# Substitutions in a minibinder against a YkoF family protein

The target is a YkoF family thiamine/hydroxymethylpyrimidine-binding protein from Salinicoccus.

Target sequence: MGNAYGSRQPVGCQFNLSVMSDDFVDVILSALEKTETAEVMMETDDVSSWVHGPISDVFAVVELIYLNAAQTGRHVAMSGTFSAGCPGAQEEDDSKTPAGSTAPRRDVAQQARCKFALYPLGTGDYMEIIQSRINTAADEGVKVSAGHGATRLDGDVRDIFNALESAFLKVQEAAGHTAMTFTLSSNSPSNR

Starting binder sequence: MDFLKEIKVSIGERDGHEYLKVLILSKKGHSVFFSIRKDNPRFKEKLAEYARRALEFLERESRR

Folding the sequences together gives this model.
Amino acid sequence: MGNAYGSRQPVGCQFNLSVMSDDFVDVILSALEKTETAEVMMETDDVSSWVHGPISDVFAVVELIYLNAAQTGRHVAMSGTFSAGCPGAQEEDDSKTPAGSTAPRRDVAQQARCKFALYPLGTGDYMEIIQSRINTAADEGVKVSAGHGATRLDGDVRDIFNALESAFLKVQEAAGHTAMTFTLSSNSPSNR
Amino acid sequence: MDFLKEIKVSIGERDGHEYLKVLILSKKGHSVFFSIRKDNPRFKEKLAEYARRALEFLERESRR
Repeated sequence: MGNAYGSRQPVGCQFNLSVMSDDFVDVILSALEKTETAEVMMETDDVSSWVHGPISDVFAVVELIYLNAAQTGRHVAMSGTFSAGCPGAQEEDDSKTPAGSTAPRRDVAQQARCKFALYPLGTGDYMEIIQSRINTAADEGVKVSAGHGATRLDGDVRDIFNALESAFLKVQEAAGHTAMTFTLSSNSPSNR
Repeated sequence: MDFLKEIKVSIGERDGHEYLKVLILSKKGHSVFFSIRKDNPRFKEKLAEYARRALEFLERESRR
């Protein structure tokens, strides 16, 4: 990481957003209108949404979409998979593209519950890298719990997404091909 | 181009950087959004490629 413009690794995220509301389409479109700082392409069909671009931009857009939905106060859930380095994928070289400013636009606290699992698809032992990113998340105030095949995070949406992005980026840098599944939930009647 | 319902184009701005934002909606309710920073050295290439991919995707999905 010696060059601010030298590496903007591409990532894709396929996700579904569920909002207990007739206006969930407006929630997504409203969030996209607020996407002033990211370079992404997003396709939505009758099954899912797929967003692609540099890692920081994609994580920021997915966070913004989720935050916009959760801030309505309605019960929301999101599930999806971030993936990068897939064999056979046509990925453009964005190494000379200036980094975007990707911070979420609102300084608003929003609690979420998250589960994620990382699947490094290269060779090697990545458990120390994953544990280090989990420990960093805990030091930053995210409540961390272990589970079968997934790690649970409870905390503010920004902190959760920072943890997810950090873990994904570090593993992807080591593995060359990584997938990470995640689920998020906010404002559920079952957990106050 | 019978599958198209609407194309929205706008300029977004933050911290002195401008972004071209494009939202394309199909009559079946599918959509494509893309955004490109104005000073991206590949701006013209990305605009052409993203617009082509968007229309191909929406046309293909309109036939399902």

All structures and binding outcomes described here come from computation, and none is an experimental measurement.

Variant 1. K46L changes a residue in the binder's helix, where Lys46 forms salt bridges with the target's Glu39 and Asp94. Compared with the parent sequence, the substitution produces looser predicted binding. Leu46 only grazes target Pro98, and binder Arg37 no longer rests against that proline. A hydrocarbon side chain has no charge to offer these acidic residues, which probably explains the loss. The parent keeps Lys46.

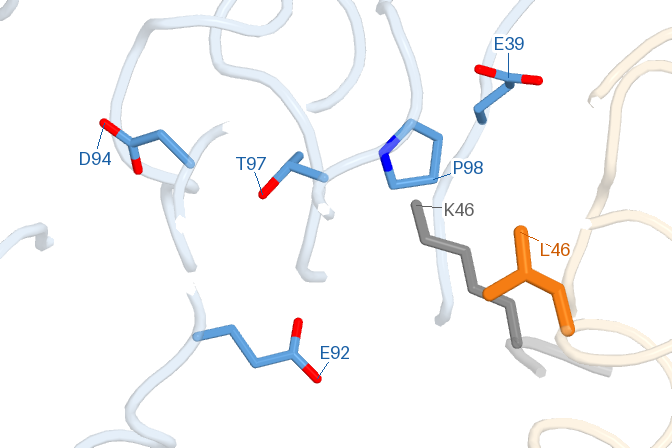
Binder substitution K46L near target Glu39, Asp94 and Pro98, with the old side chain in gray, the new one in orange and target residues in blue. These views use one predicted model apiece and draw its polar contacts as dashes; the text goes by what most predictions agree on, which may be fewer bonds.

Variant 2. N40Q lengthens a binder loop residue, Asn40, that hydrogen bonds to target Glu39 and lies against Glu39 and Thr97. Under this variant, interaction with the target is predicted to be essentially unaffected. Gln40 keeps the hydrogen bond but gives up the packing. Elsewhere, binder Arg14 gains a salt bridge with target Asp57, while binder Lys46 loses its bridge to Glu39. Either amide seems able to serve as a donor here, and the parent stays as it is.

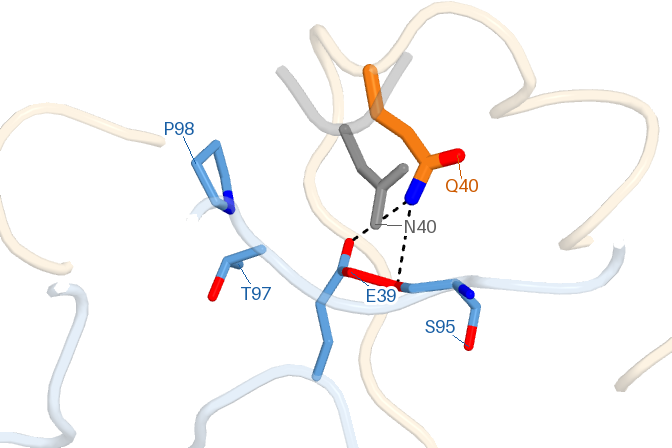
Binder substitution N40Q, shown with target Glu39, Thr97 and Pro98.

Variant 3. Here R14L and F33M are examined together. Arg14, on the binder's first strand, lies against target Glu36 and Thr37 and hydrogen bonds to the backbone of Ala103. Phe33, on the third strand, contacts target Leu32 and Val40 and pairs its backbone with Met42. Predicted binding is diminished by the pair. Leu14 settles against target Ala38 and Pro104 without the hydrogen bond, and Met33 keeps the backbone pairing but packs against Met42 instead. Losing either the polar reach of arginine or the broad aromatic ring could be responsible. Neither substitution is kept.

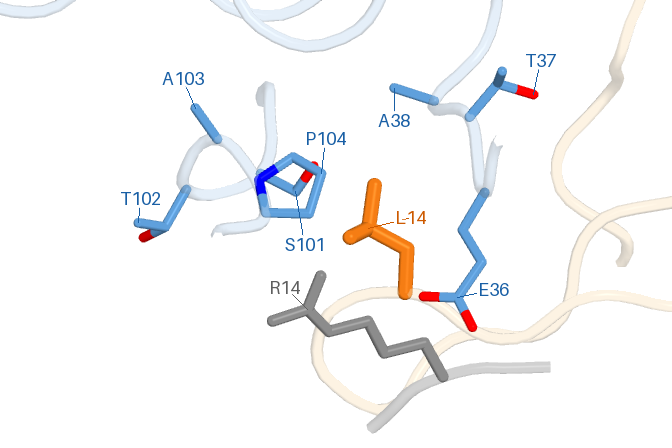
Binder substitution R14L, shown with target Glu36, Thr37, Ala38, Ala103 and Pro104.

Variant 4. V32K alters the binder's third strand, where Val32 sits against target Met41 and Glu43. Against the parent sequence, it likely loses on binding by a wide margin. No reliable complex is predicted, so there are no new contacts to inspect. Although lysine might seem a natural partner for Glu43, the compact, branched valine probably matters more, since it favors strand geometry and covers the nonpolar Met41. Val32 stays.

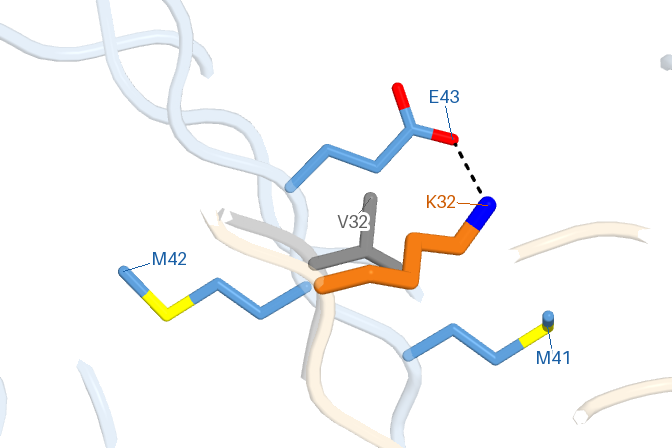
Binder substitution V32K, shown with target Met41, Met42 and Glu43.

Variant 5. K46A and F57I both fall in the binder's helix. Lys46 pairs with target Glu39 and Asp94, and Phe57 lies across target Glu43, Thr44 and Asp45. The result is likely a far poorer binder than the parent sequence. The model cannot place it on the target with confidence. The variant removes a charge at one end of the helix's contact surface and a flat ring near the other, and their effects cannot be separated here. Both substitutions are dropped.

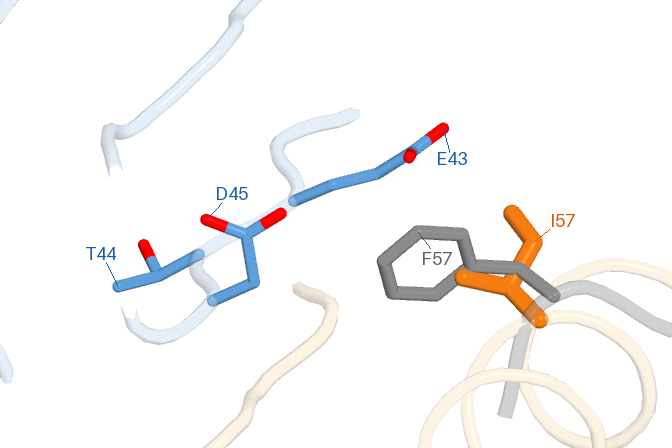
Binder substitution F57I, shown with target Glu43, Thr44 and Asp45.

Variant 6. F57L changes only binder Phe57, the ring covering target Glu43, Thr44 and Asp45. Compared with the parent sequence, it produces much looser predicted binding, and again no dependable binding mode emerges. A change at this position is therefore enough for a large loss, and F57I may have contributed similarly in variant 5. Leucine is also hydrophobic, so the size or flat shape of the ring seems to be what counts at the end of the target's strand. Phe57 is retained.

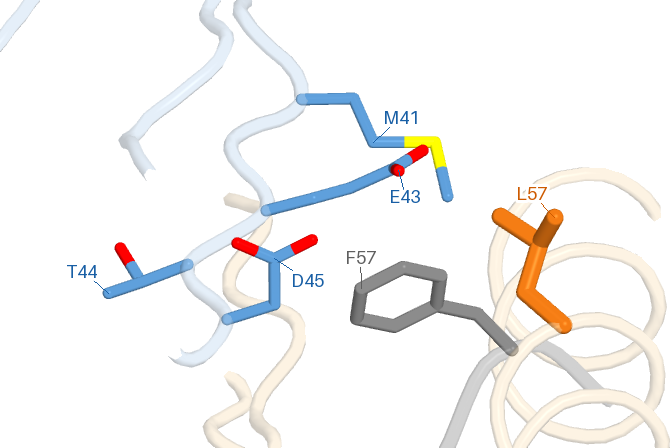
Binder substitution F57L, shown with target Met41, Glu43, Thr44 and Asp45.

Variant 7. S31T adds a methyl group to Ser31, a residue of the binder's third strand whose backbone hydrogen bonds to that of target Thr44. Under this variant, the modelled interaction is about the same. Thr31 makes the same backbone bond. Because the contact runs through the main chain, either small hydroxyl side chain appears to fit. The parent keeps serine.

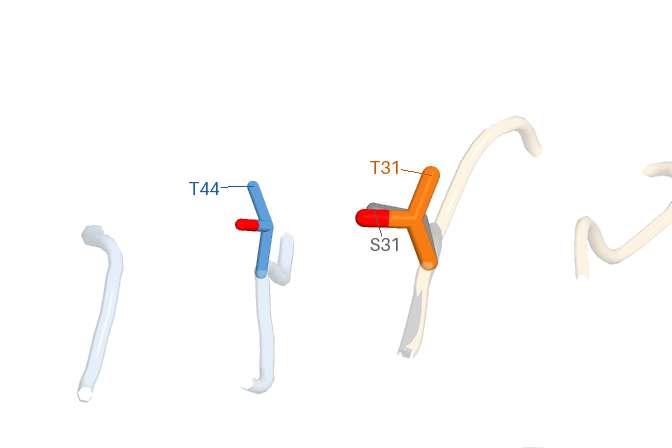
Binder substitution S31T, shown with target Thr44.

Variant 8. Here F34W is examined, enlarging a ring on the binder's third strand that rests on target Met41. Predicted binding is largely unaffected by it. Trp34 also rests on Met41 and finds no additional partner. Methionine packs well against aromatic faces, and phenylalanine apparently supplies enough surface already. The substitution is not carried forward.

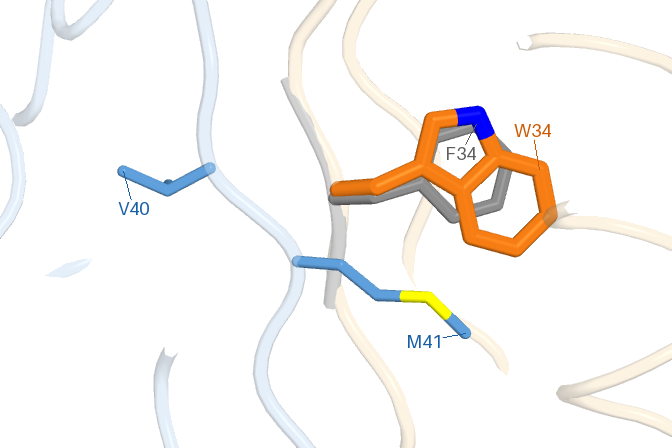
Binder substitution F34W, shown with target Val40 and Met41.

Variant 9. G12F and Y19H change neighboring binder strands. Gly12, on the first, is only in marginal contact with target Glu36. Tyr19, on the second, lies along the target loop from Glu36 to Glu39 and hydrogen bonds to the backbone of Thr37. Against the parent sequence, the pair likely wins on binding. Phe12 now packs against Glu36, while His19 only brushes Thr37 and Ala38. Binder Lys8 also reaches target Glu33, and binder Lys21 gains a hydrogen bond to the backbone of target Leu32. Shifting bulk from position 19 to position 12 may seat the sheet better against the loop, although neither substitution can be credited alone. This variant becomes the parent.

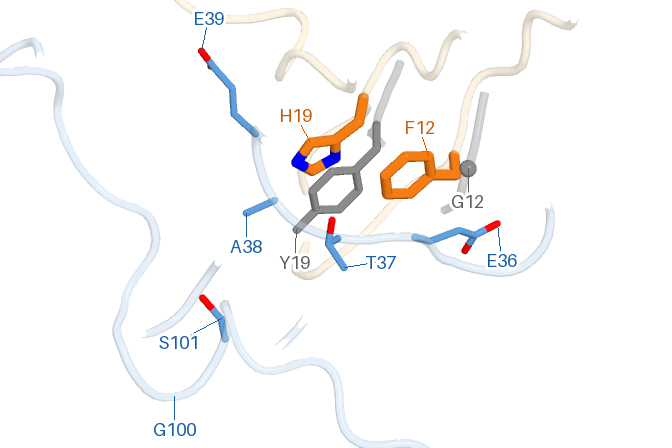
Binder substitutions Y19H and G12F, shown with target Glu36, Thr37, Ala38 and Glu39.

Variant 10. R14H and S35D are made together. In the current parent, binder Arg14 contacts target Thr37 and Pro104. Binder Ser35, on the third strand, hydrogen bonds to the backbone of target Thr37 and Ala38 and pairs with Val40. The variant is likely a poorer binder than the parent sequence. His14 lies against Ala103 and Pro104. Asp35 hydrogen bonds to Thr37 and Glu39, and its backbone pairing shifts from Val40 to Glu39, while binder Lys46 loses its salt bridge there. Removing a positive charge and adding a negative one plausibly suits this acidic loop badly, though either change could dominate. Both are discarded.

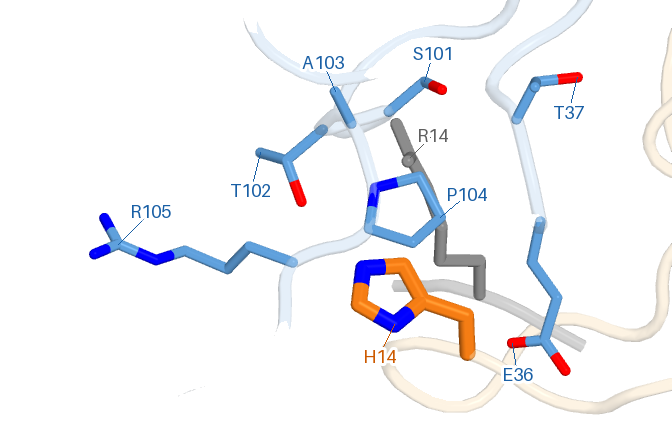
Binder substitution R14H, shown with target Thr37, Ala103 and Pro104.

Variant 11. F12L and F57L replace binder Phe12, which contacts target Glu36, and binder Phe57, which covers target Glu43 through Asp45. Compared with the parent sequence, they produce far looser predicted binding. No trustworthy complex is obtained. F57L did the same by itself in the earlier parent, so it is the probable cause, and little can be inferred about Leu12. The parent is unchanged.

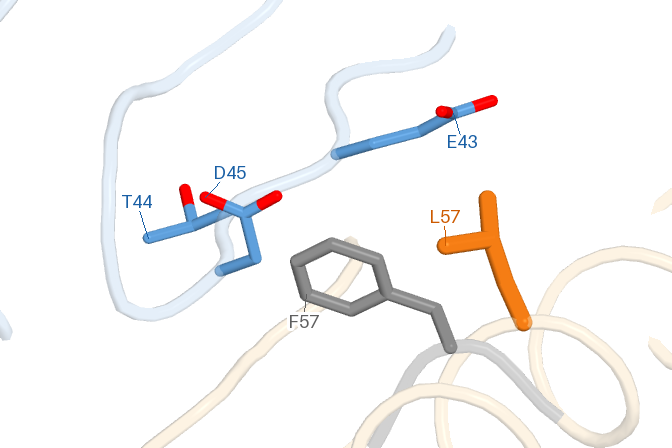
Binder substitution F57L, shown with target Glu43, Thr44 and Asp45.

Variant 12. F12N and E61T change binder Phe12, against target Glu36, and binder Glu61, a helix residue that touches target Asp45 and brings its negative charge close to Asp45 and Asp46. Under this variant, interaction with the target is predicted to be roughly unchanged. Asn12 just skims target Glu33, and Thr61 has no lasting contact. Relief of charge repulsion may offset the lost packing, or both changes may matter little. A ring at position 12 is apparently not indispensable in this combination. The parent keeps Phe12 and Glu61.

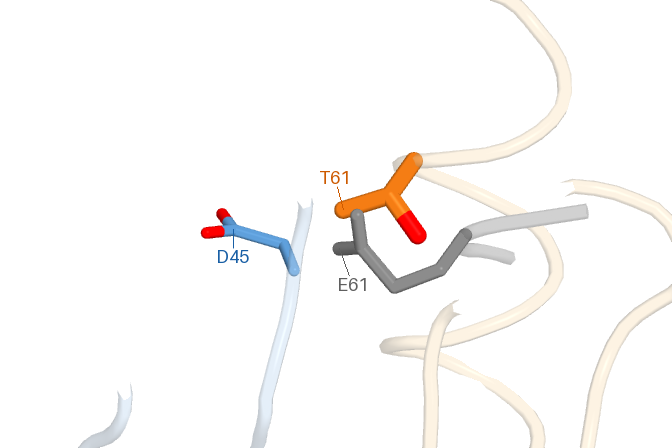
Binder substitution E61T, shown with target Asp45.

Variant 13. Here S35L is examined, replacing the binder serine that hydrogen bonds to the backbone of target Thr37 and Ala38 and pairs with Val40. Predicted binding is enhanced by it. Leu35 gives up the bonds to the loop, keeps the strand pairing, and packs against Thr37 and Val40. Binder Lys21 also trades some backbone hydrogen bonds for a salt bridge with target Glu36. Covering the nonpolar surfaces of Thr37 and Val40, perhaps helped by that bridge, seems worth more than the serine's polar contacts. Leu35 joins the parent sequence.

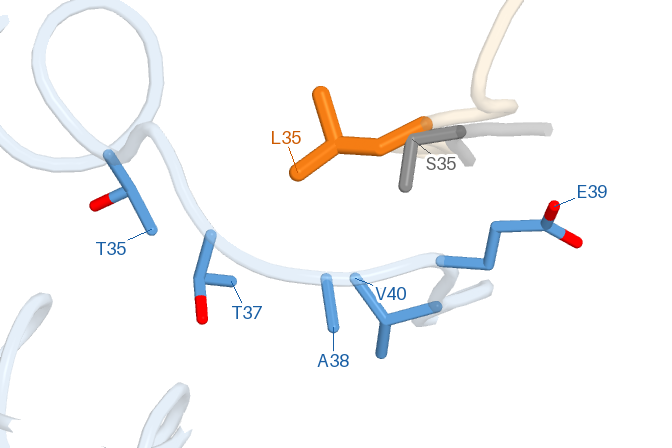
Binder substitution S35L, shown with target Thr37, Ala38 and Val40.

Variant 14. L35F enlarges the binder residue that now sits against target Thr37 and Val40. Against the parent sequence, it likely loses on binding. Phe35 keeps those contacts and the backbone pairing, and extends to target Thr35 and Glu36, but binder Lys21 loses its salt bridge with Glu36. The ring may crowd the loop and disturb that charge pair, so touching more of the target brings no benefit. Leu35 stays.

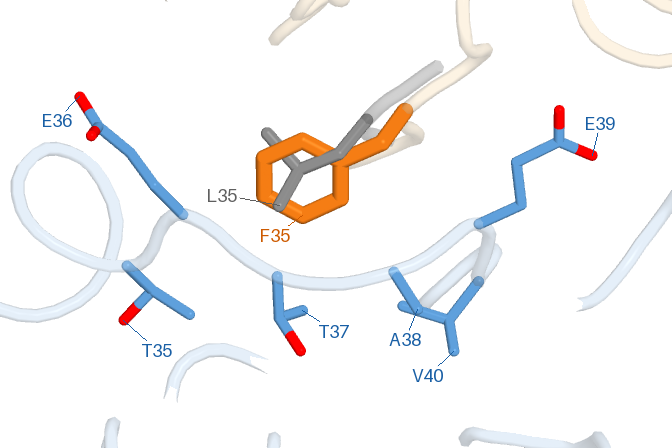
Binder substitution L35F, shown with target Thr35, Glu36, Thr37 and Val40.

Variant 15. K21H alters the binder's second strand, where Lys21 hydrogen bonds to the backbone of target Glu33 and forms the salt bridge with Glu36. The result is likely a much poorer binder than the parent sequence. His21 makes neither interaction and has only faint contact with target Leu29 and Leu32. Shorter and mostly uncharged, histidine probably cannot replace an amino group that reaches both the end of the target's helix and the acidic loop beyond it. Lys21 is retained.

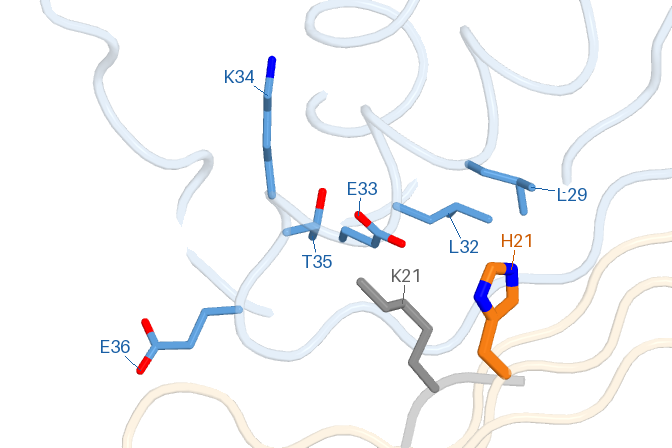
Binder substitution K21H, shown with target Leu29, Leu32, Glu33 and Glu36.

Variant 16. E49R reverses the charge of Glu49, a binder helix residue with no persistent target contact in the current parent. Compared with the parent sequence, it produces tighter predicted binding. Arg49 forms a salt bridge with target Asp93. This part of the target is strongly acidic, and Glu49 lies near target Glu92 in the starting design, so a long cationic side chain probably turns an unfavorable position into an attractive one. Arg49 is carried forward.

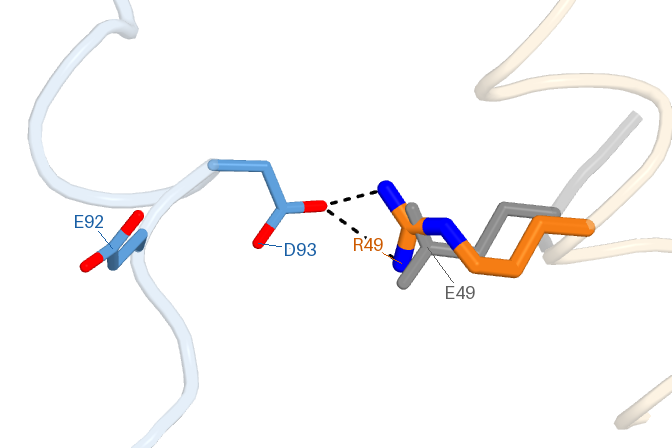
Binder substitution E49R, shown with target Glu92 and Asp93.

Variant 17. N40G removes the side chain of binder Asn40, the loop residue that hydrogen bonds to target Glu39. Under this variant, interaction with the target is predicted to be strongly disfavored. Gly40 holds no stable contact. Binder Lys21 also loses its bridge to target Glu36, and binder Leu35 its packing against target Val40. Since glutamine keeps the hydrogen bond and is tolerated, the missing donor is a plausible cause, perhaps compounded by a more flexible loop. Asn40 stays.

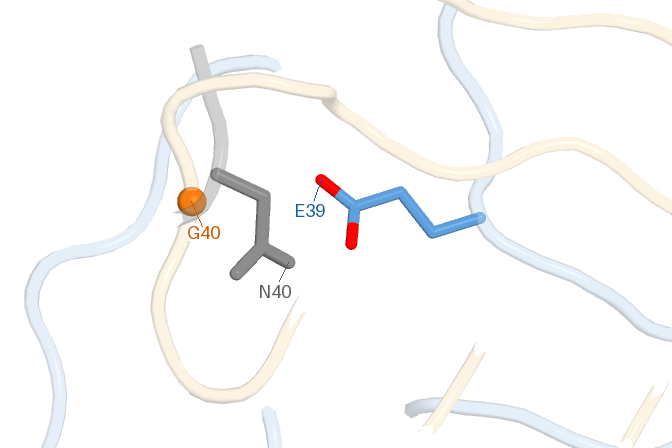
Binder substitution N40G, shown with target Glu39.

The best design overall is variant 16, which carries G12F, Y19H, S35L and E49R. Its complex is modelled with confidence, and its predicted binding is far better than that of the starting design.

Final binder sequence: MDFLKEIKVSIFERDGHEHLKVLILSKKGHSVFFLIRKDNPRFKEKLARYARRALEFLERESRR

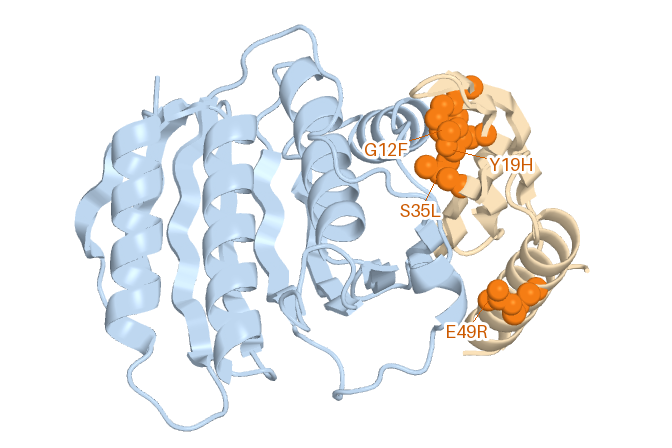
The whole final complex, with the target in pale blue, the binder in pale orange and the side chains that differ from the start as orange spheres.

The predictions favor a binder that pairs a strand with target Val40 through Thr44, using the backbone of binder residues 31, 33 and 35. Around this pairing they favor well-fitted nonpolar side chains: valine at binder position 32 and phenylalanine or tryptophan at 34 against target Met41, leucine at 35 against target Thr37 and Val40, and phenylalanine at 57 over target Glu43 through Asp45. Serine and threonine serve equally at 31.

The target's acidic surroundings favor long, positive side chains and hydrogen bond donors: binder Lys21 for the Glu33 backbone and Glu36, Lys46 and an amide at 40 for Glu39, and Arg49 for Asp93. Phe12 with His19 is favored only as a pair, and the support for Arg14 and Phe33 also comes from combined substitutions. The changes to avoid, on these predictions, are leucine in place of the ring at 57, lysine at 32, histidine at 21, glycine at 40, leucine at 46 and phenylalanine at 35.